User: The target is a CENP-V/GFA domain-containing protein, with this sequence: MDEIALPLEGTCRCGATRFRITAAPMMTAACHCTGCQRMSSSAFSLTAMVQAEGFELLQGEPVLGGLRNPELQHSFCPACLTWMFTRLPEHGMVNVRPTMFDDLSWFSPFIETWTKTKLPWAQTGATHGFEEFPPMERFGELMADYAQRRG

The starting design is an 81-residue minibinder: GKDDDDDDEDLKKIKKLKKKLKEYRKFYRKAKKAYKKILKSDDGDDDDIEKAKYLMAMAVVMIMGDPHLIEQILVLERRRR

Co-folded model of the target and the binder:
Amino acid sequence: MDEIALPLEGTCRCGATRFRITAAPMMTAACHCTGCQRMSSSAFSLTAMVQAEGFELLQGEPVLGGLRNPELQHSFCPACLTWMFTRLPEHGMVNVRPTMFDDLSWFSPFIETWTKTKLPWAQTGATHGFEEFPPMERFGELMADYAQRRG
Amino acid sequence: GKDDDDDDEDLKKIKKLKKKLKEYRKFYRKAKKAYKKILKSDDGDDDDIEKAKYLMAMAVVMIMGDPHLIEQILVLERRRR
Repeated sequence: MDEIALPLEGTCRCGATRFRITAAPMMTAACHCTGCQRMSSSAFSLTAMVQAEGFELLQGEPVLGGLRNPELQHSFCPACLTWMFTRLPEHGMVNVRPTMFDDLSWFSPFIETWTKTKLPWAQTGATHGFEEFPPMERFGELMADYAQRRG
Repeated sequence: GKDDDDDDEDLKKIKKLKKKLKEYRKFYRKAKKAYKKILKSDDGDDDDIEKAKYLMAMAVVMIMGDPHLIEQILVLERRRR
């Protein structure tokens, strides 16, 4: 995994919303669930998980979309309706759609989740895949592997 | 009577999904508590602190995998309105 150059800015499709991260993602993922497929209009969604302290909105006023759940604040540009990131305020995390970043050269998914609804042709190159989500007994192993590959 | 009503099946599924969500949130709180305990340790070396940070991050990954569960619950609850 290539080292990320921080700070790193991102934008929606139209440029009306801009943001940046100042902390390296703690995890990167692809999700094949049908909700993610619908939200992304794609075979899967992509995520870079960033601590909220390392995320800053620079320009624009995102609006909530999706199911508009206060625990999962899917944030869209009001002008172009790009899904840019999802805030998880109770966990202090912001899940950024990595295709919003100006530089995507560092990104690859480390895990992929919900492969039970994966389209057969959709290959992400993720290091680890799970039919639904990682079992708890594998957490230490996965985090050690992620940390080793990052560093 | 028989419980083949769509509303009854949705209630059963909601109950199962909420139970699973509670289990993952419990794991997150347990990982967070362990992380805070390591930070307060007099013998906390850099490796122990780093491992605790990654356990917390993995607990957050579990909650992220559970956005699927949260949204499944919301879809089912909205169908009952």

What is the site like?

Advisor: It is largely nonpolar. Target M136, F139 and M143 form a helical patch, M27, M49 and M93 lie on strands, and loops supply L67, L72, W114 and F133. The binder meets it mainly with helix 2, supported by helix 1. All structures and binding changes here are computational predictions, not observations.

User: What does K20R+Y24W+M62S+E71K do to the binder?

Advisor: It is predicted to be harmful. Originally, binder Y24 rests on target F133, M62 on target M136 and F139, and binder E71 hydrogen-bonds to target H74, while K20 has no steady partner. The variant cannot be placed reliably, so the cause is unclear.

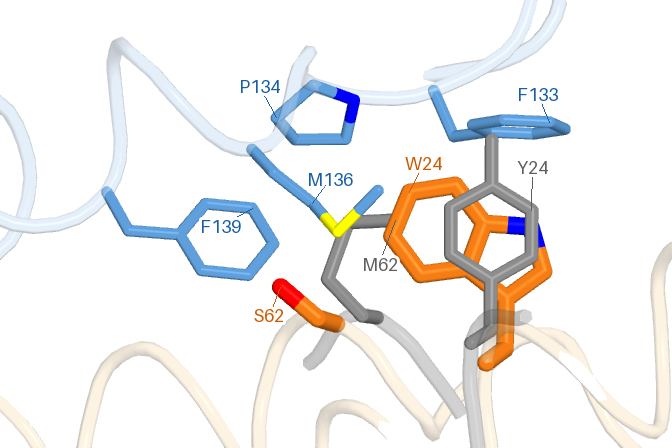
M62S and Y24W laid onto the earlier pose near target F133, M136 and F139, with old side chains gray, new ones orange and target residues blue. These views use one predicted model apiece and draw its polar contacts as dashes; the text counts only contacts that most of the models share.

User: And Y28H+I63F+L69Y+R78Q?

Advisor: Predicted binding is about the same, so the starting design stays. In a shifted pose, binder F63 adds target L88 to its H91 contact, and Y69 trades target F133 for W114 and a hydrogen bond to E132. Binder H28 only grazes target H91, binder E71 loses target L72, and position 78 stays marginal. Gains and losses may cancel.

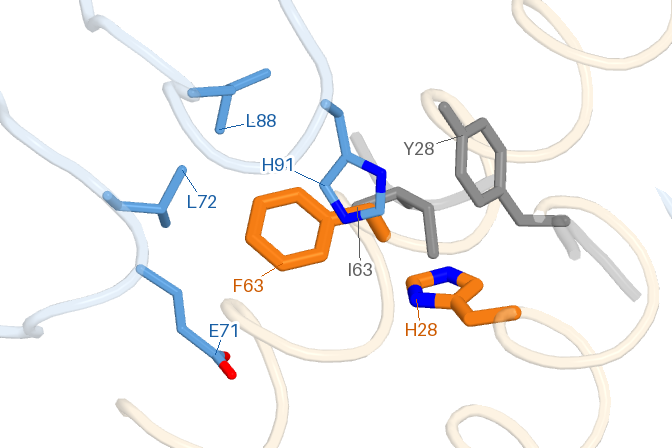
I63F and Y28H with target E71, L72, L88 and H91.

User: What about M58L+V61L+M62A+P67A?

Advisor: This is a predicted gain and becomes the best design so far. On helix 2, position 61 moves from target M27 to F139, L142 and M143, the patch binder M58 previously covered. Binder L58 keeps target F139, A62 scarcely reaches it, and A67 retains target L72. The longer L61 may take over the packing as its neighbors shrink, though no mutation is isolated.

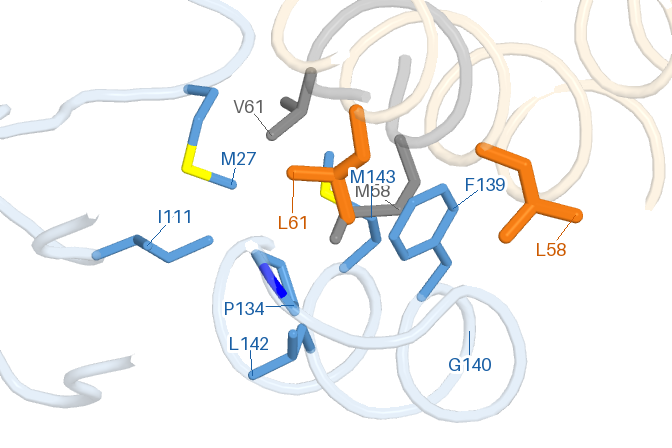
V61L and M58L with target M27, F139, L142 and M143.

User: What happens with Q72N on that design?

Advisor: It is predicted to be harmless, but is not kept. The shorter amide on helix 2 nearly loses touch with target W114, suggesting that this contact contributes little here.

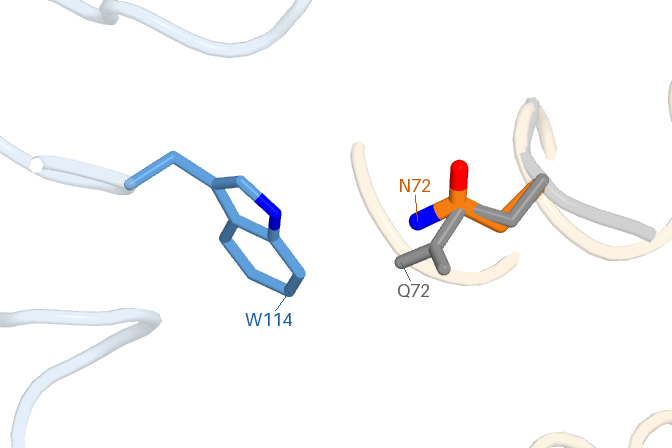
Q72N beside target W114.

User: And I63L?

Advisor: This is expected to reduce affinity. Binder I63 sits against target M49 and H91, whereas the leucine variant has no dependable pose. The two side chains are equal in size and similarly nonpolar, so shape probably matters here.

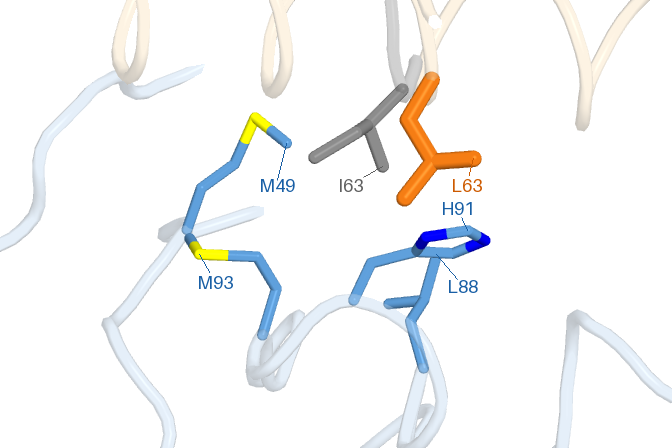
I63L among target M49, L88, H91 and M93.

User: How does F27Y+Y54F+M56P+L61Q fare?

Advisor: It is a large predicted loss. Beforehand, binder F27, Y54 and L61 line the target's helical patch, and M56 touches target M26. The new arrangement is uncertain. Proline may disrupt helix 2, and glutamine may put a polar group on an oily surface.

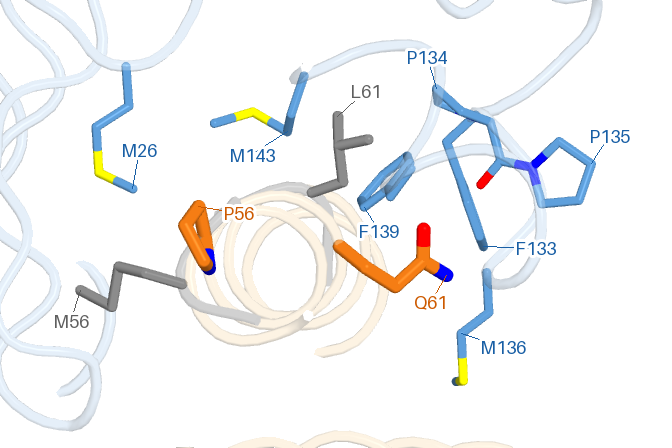
L61Q and M56P with target M26, F139 and M143.

User: What about Y24E?

Advisor: Little change in affinity is expected, and it is not kept. This helix 1 position still touches target M136, but the pose shifts. Binder Y35 gains a hydrogen bond to target Q51, while binder K51 and K53 replace A57 and M56 against target M143 and M26, perhaps an even exchange.

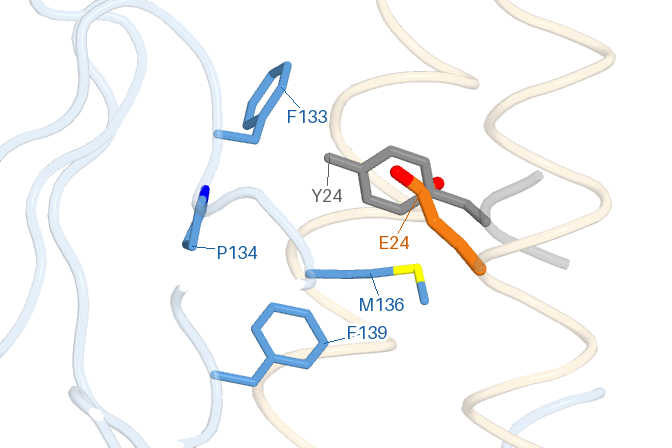
Y24E near target F133, P134, M136 and F139.

User: And A57N+V60E+L61I+A62K?

Advisor: This is expected to be a much weaker binder. The original helix 2 residues face target M26, M49, F139 and M143. No convincing pose emerges, plausibly because burying an amide and two charges against those nonpolar groups is costly.

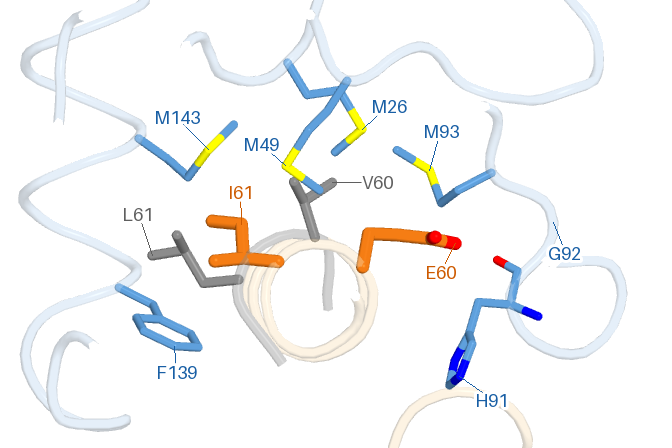
L61I and V60E with target M26, M49, F139 and M143.

User: What does K51E do?

Advisor: It is predicted to be neutral and is left out. Neither side chain at this helix 2 position holds a target contact, which may be why reversing the charge matters little.

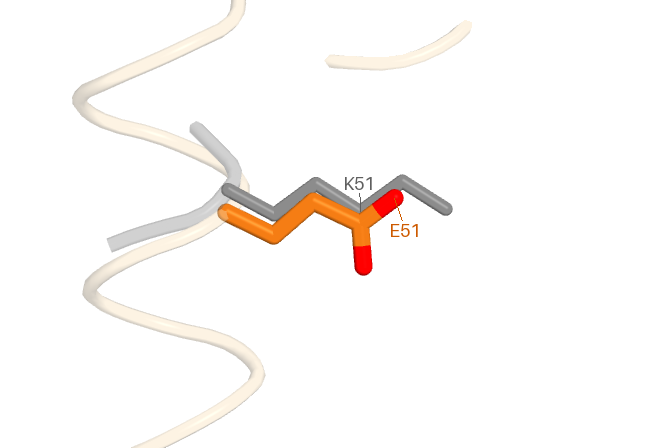
K51E, with no target residue close enough to draw.

User: How about Y54L+L61R+M64I+R78E?

Advisor: It is predicted to be very harmful. It alters binder Y54 against target G140, L61 in the helical patch, M64 against target A29, M49 and F133, and R78, which hydrogen-bonds to the backbone of target L67. Charge at 61 is a reasonable suspect, but there is no reliable pose to confirm it.

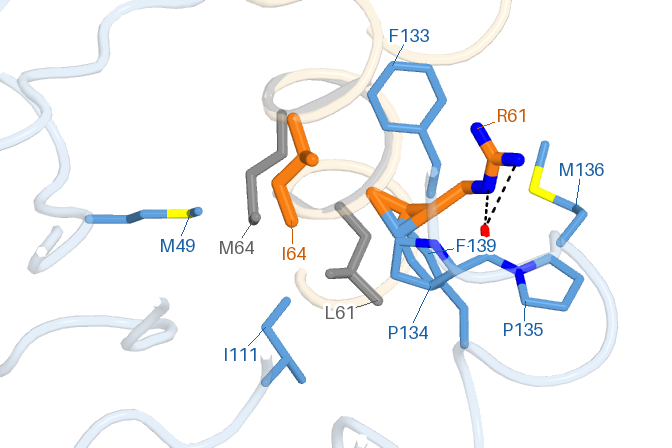
M64I and L61R with target M49, F133 and F139.

User: And F27H+L58E+M64I+L74K?

Advisor: This is expected to reduce affinity sharply. Before the change, binder F27 and L58 cover target F139, and L74 lies on target L67 and N69. Afterwards, the binder's placement is unresolved. Polar replacements probably suit these spots poorly. M64I appears again, but its own effect cannot be separated.

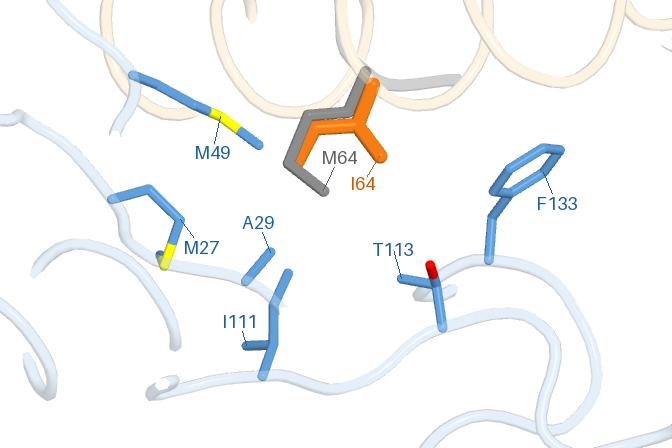
M64I among target A29, M49, I111 and F133.

User: What about A57G?

Advisor: It is a large predicted gain and becomes the best design so far. Binder A57 presses on target M143, while glycine only brushes it. Glycine usually destabilizes a helix, but removing the methyl group may relieve crowding and let helix 2 settle. The contacts alone do not explain so large an effect.

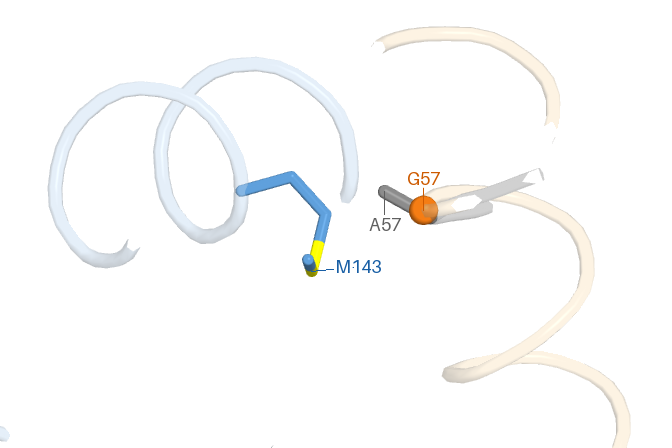
A57G beside target M143.

User: What does L21K+H68E+I70L+Q72N do from there?

Advisor: It is expected to enhance affinity, and all four mutations carry forward. On helix 1, K21 forms a salt bridge with target E71 where leucine had no steady contact. Binder E68 keeps the hydrogen bond to target T113 but leaves W114, L70 keeps the same partners, and N72 touches target C33 as well as W114. Binder R25 also gains a salt bridge to target E90. Better charge pairing may contribute, but the credit belongs to the set.

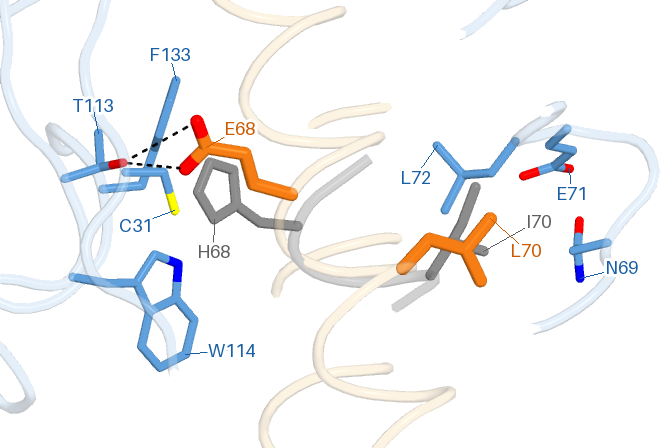
H68E and I70L with target E71, L72, T113, W114 and F133.

User: And F27Y alone?

Advisor: It is predicted to be harmless, though not adopted. Either ring on helix 1 lies against target M136 and F139, so the hydroxyl seems to fit. That suggests the earlier loss involving F27Y came from its companion mutations.

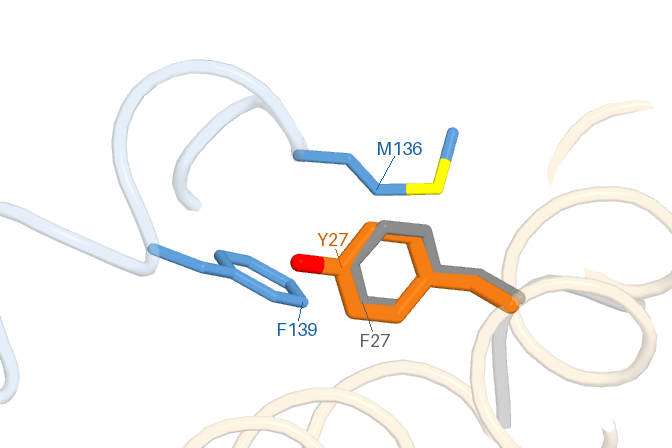
F27Y with target M136 and F139.

User: How about E23G?

Advisor: Predicted affinity hardly moves, so E23 stays. With either residue, this helix 1 position only skims target M136, leaving little contact to lose.

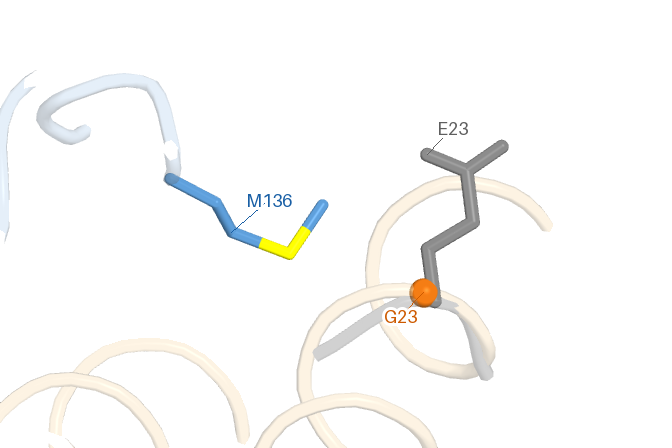
E23G near target M136.

User: What does L61P do?

Advisor: It is expected to give a weaker binder. Proline keeps target F139 and M143 but loses M27, and binder K21 and R25 lose their salt bridges to target E71. Lacking a backbone hydrogen-bond donor, proline may distort helix 2 and disturb distant contacts.

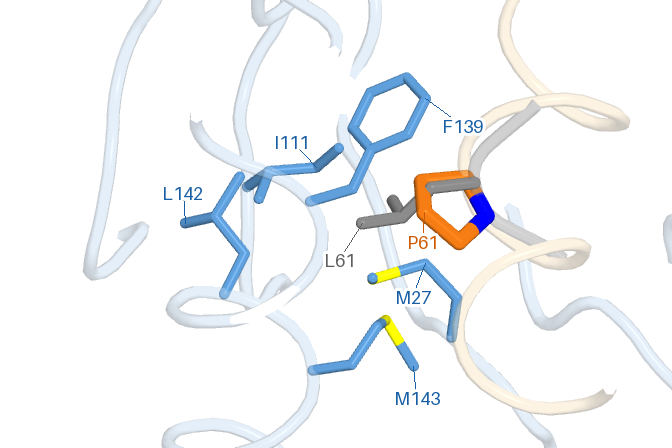
L61P with target M27, F139 and M143.

User: And M56K?

Advisor: No clear change is predicted, and M56 stays. Lysine preserves the contact with target M26, presumably through its carbon chain, and adds a hydrogen bond to target Q51. That bond may merely replace one with water.

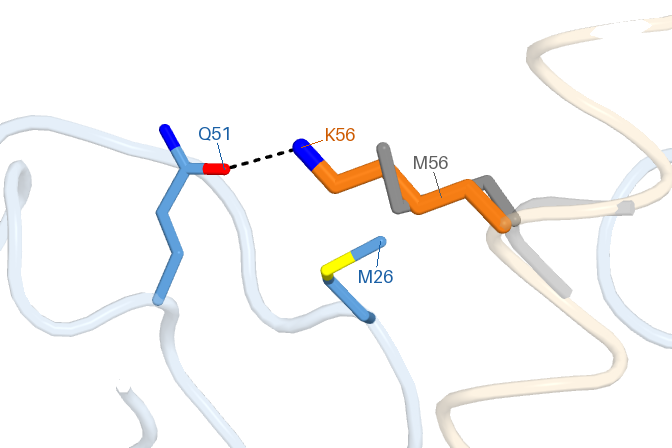
M56K with target M26 and Q51.

User: What about V60T?

Advisor: It is predicted to be harmless, but is not carried forward. Threonine holds on to target M26 and loses M49. Its valine-like shape may explain why helix 2 tolerates a small polar group here.

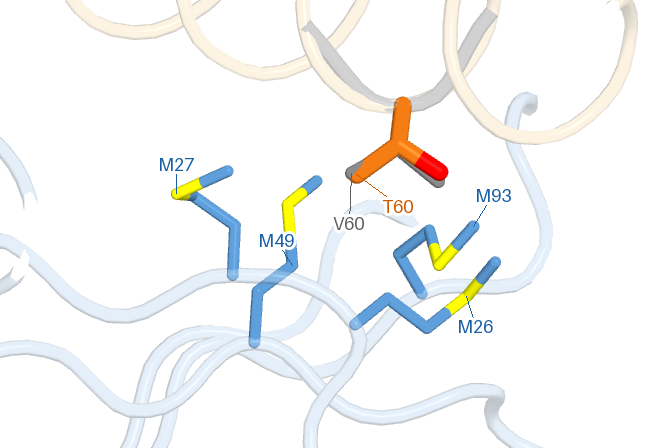
V60T with target M26, M27, M49 and M93.

User: Which design is best overall?

Advisor: It is L21K+A57G+M58L+V61L+M62A+P67A+H68E+I70L+Q72N, expected to be a much stronger binder than the start, with a confidently modelled interface. Its sequence is: GKDDDDDDEDLKKIKKLKKKKKEYRKFYRKAKKAYKKILKSDDGDDDDIEKAKYLMGLAVLAIMGDAELLENILVLERRRR

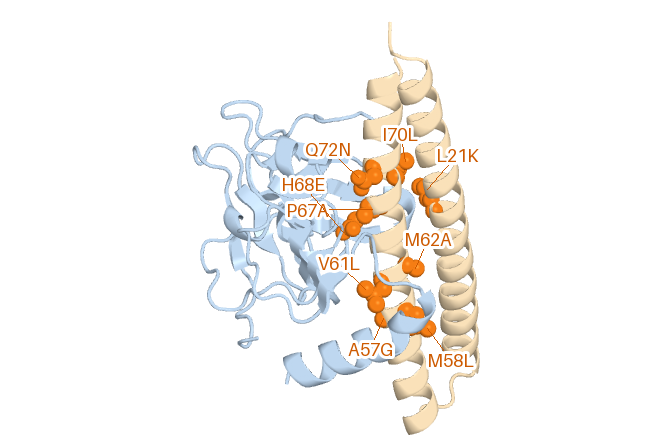
The final complex, with the target pale blue, the binder pale orange and side chains that differ from the start as orange spheres.

User: What does this target want from a binder?

Advisor: The predictions favor a closely fitted nonpolar face on helix 2. Binder L61 meets target M27, F139 and M143, I63 meets target M49, H91 and M93, and M64 meets target A29, M49, I111 and F133. Binder L58 and V60 flank them. Glycine at 57, opposite target M143, is the clearest single predicted gain.

Around that core, they favor aromatic rings at binder 27 and 28, and positive side chains at 21 and 25 facing target E71 and E90. Binder E68 and E71 supply hydrogen bonds to target T113 and H74, while binder L70 and L74 cover the target's loop leucines. Binder positions 23, 24, 51 and 56 each tolerate a very different residue.

The predictions argue against proline at 61 and leucine at 63. They also disfavor charges on the nonpolar face, at binder 58, 60, 61 and 62, although that evidence comes only from combined mutations.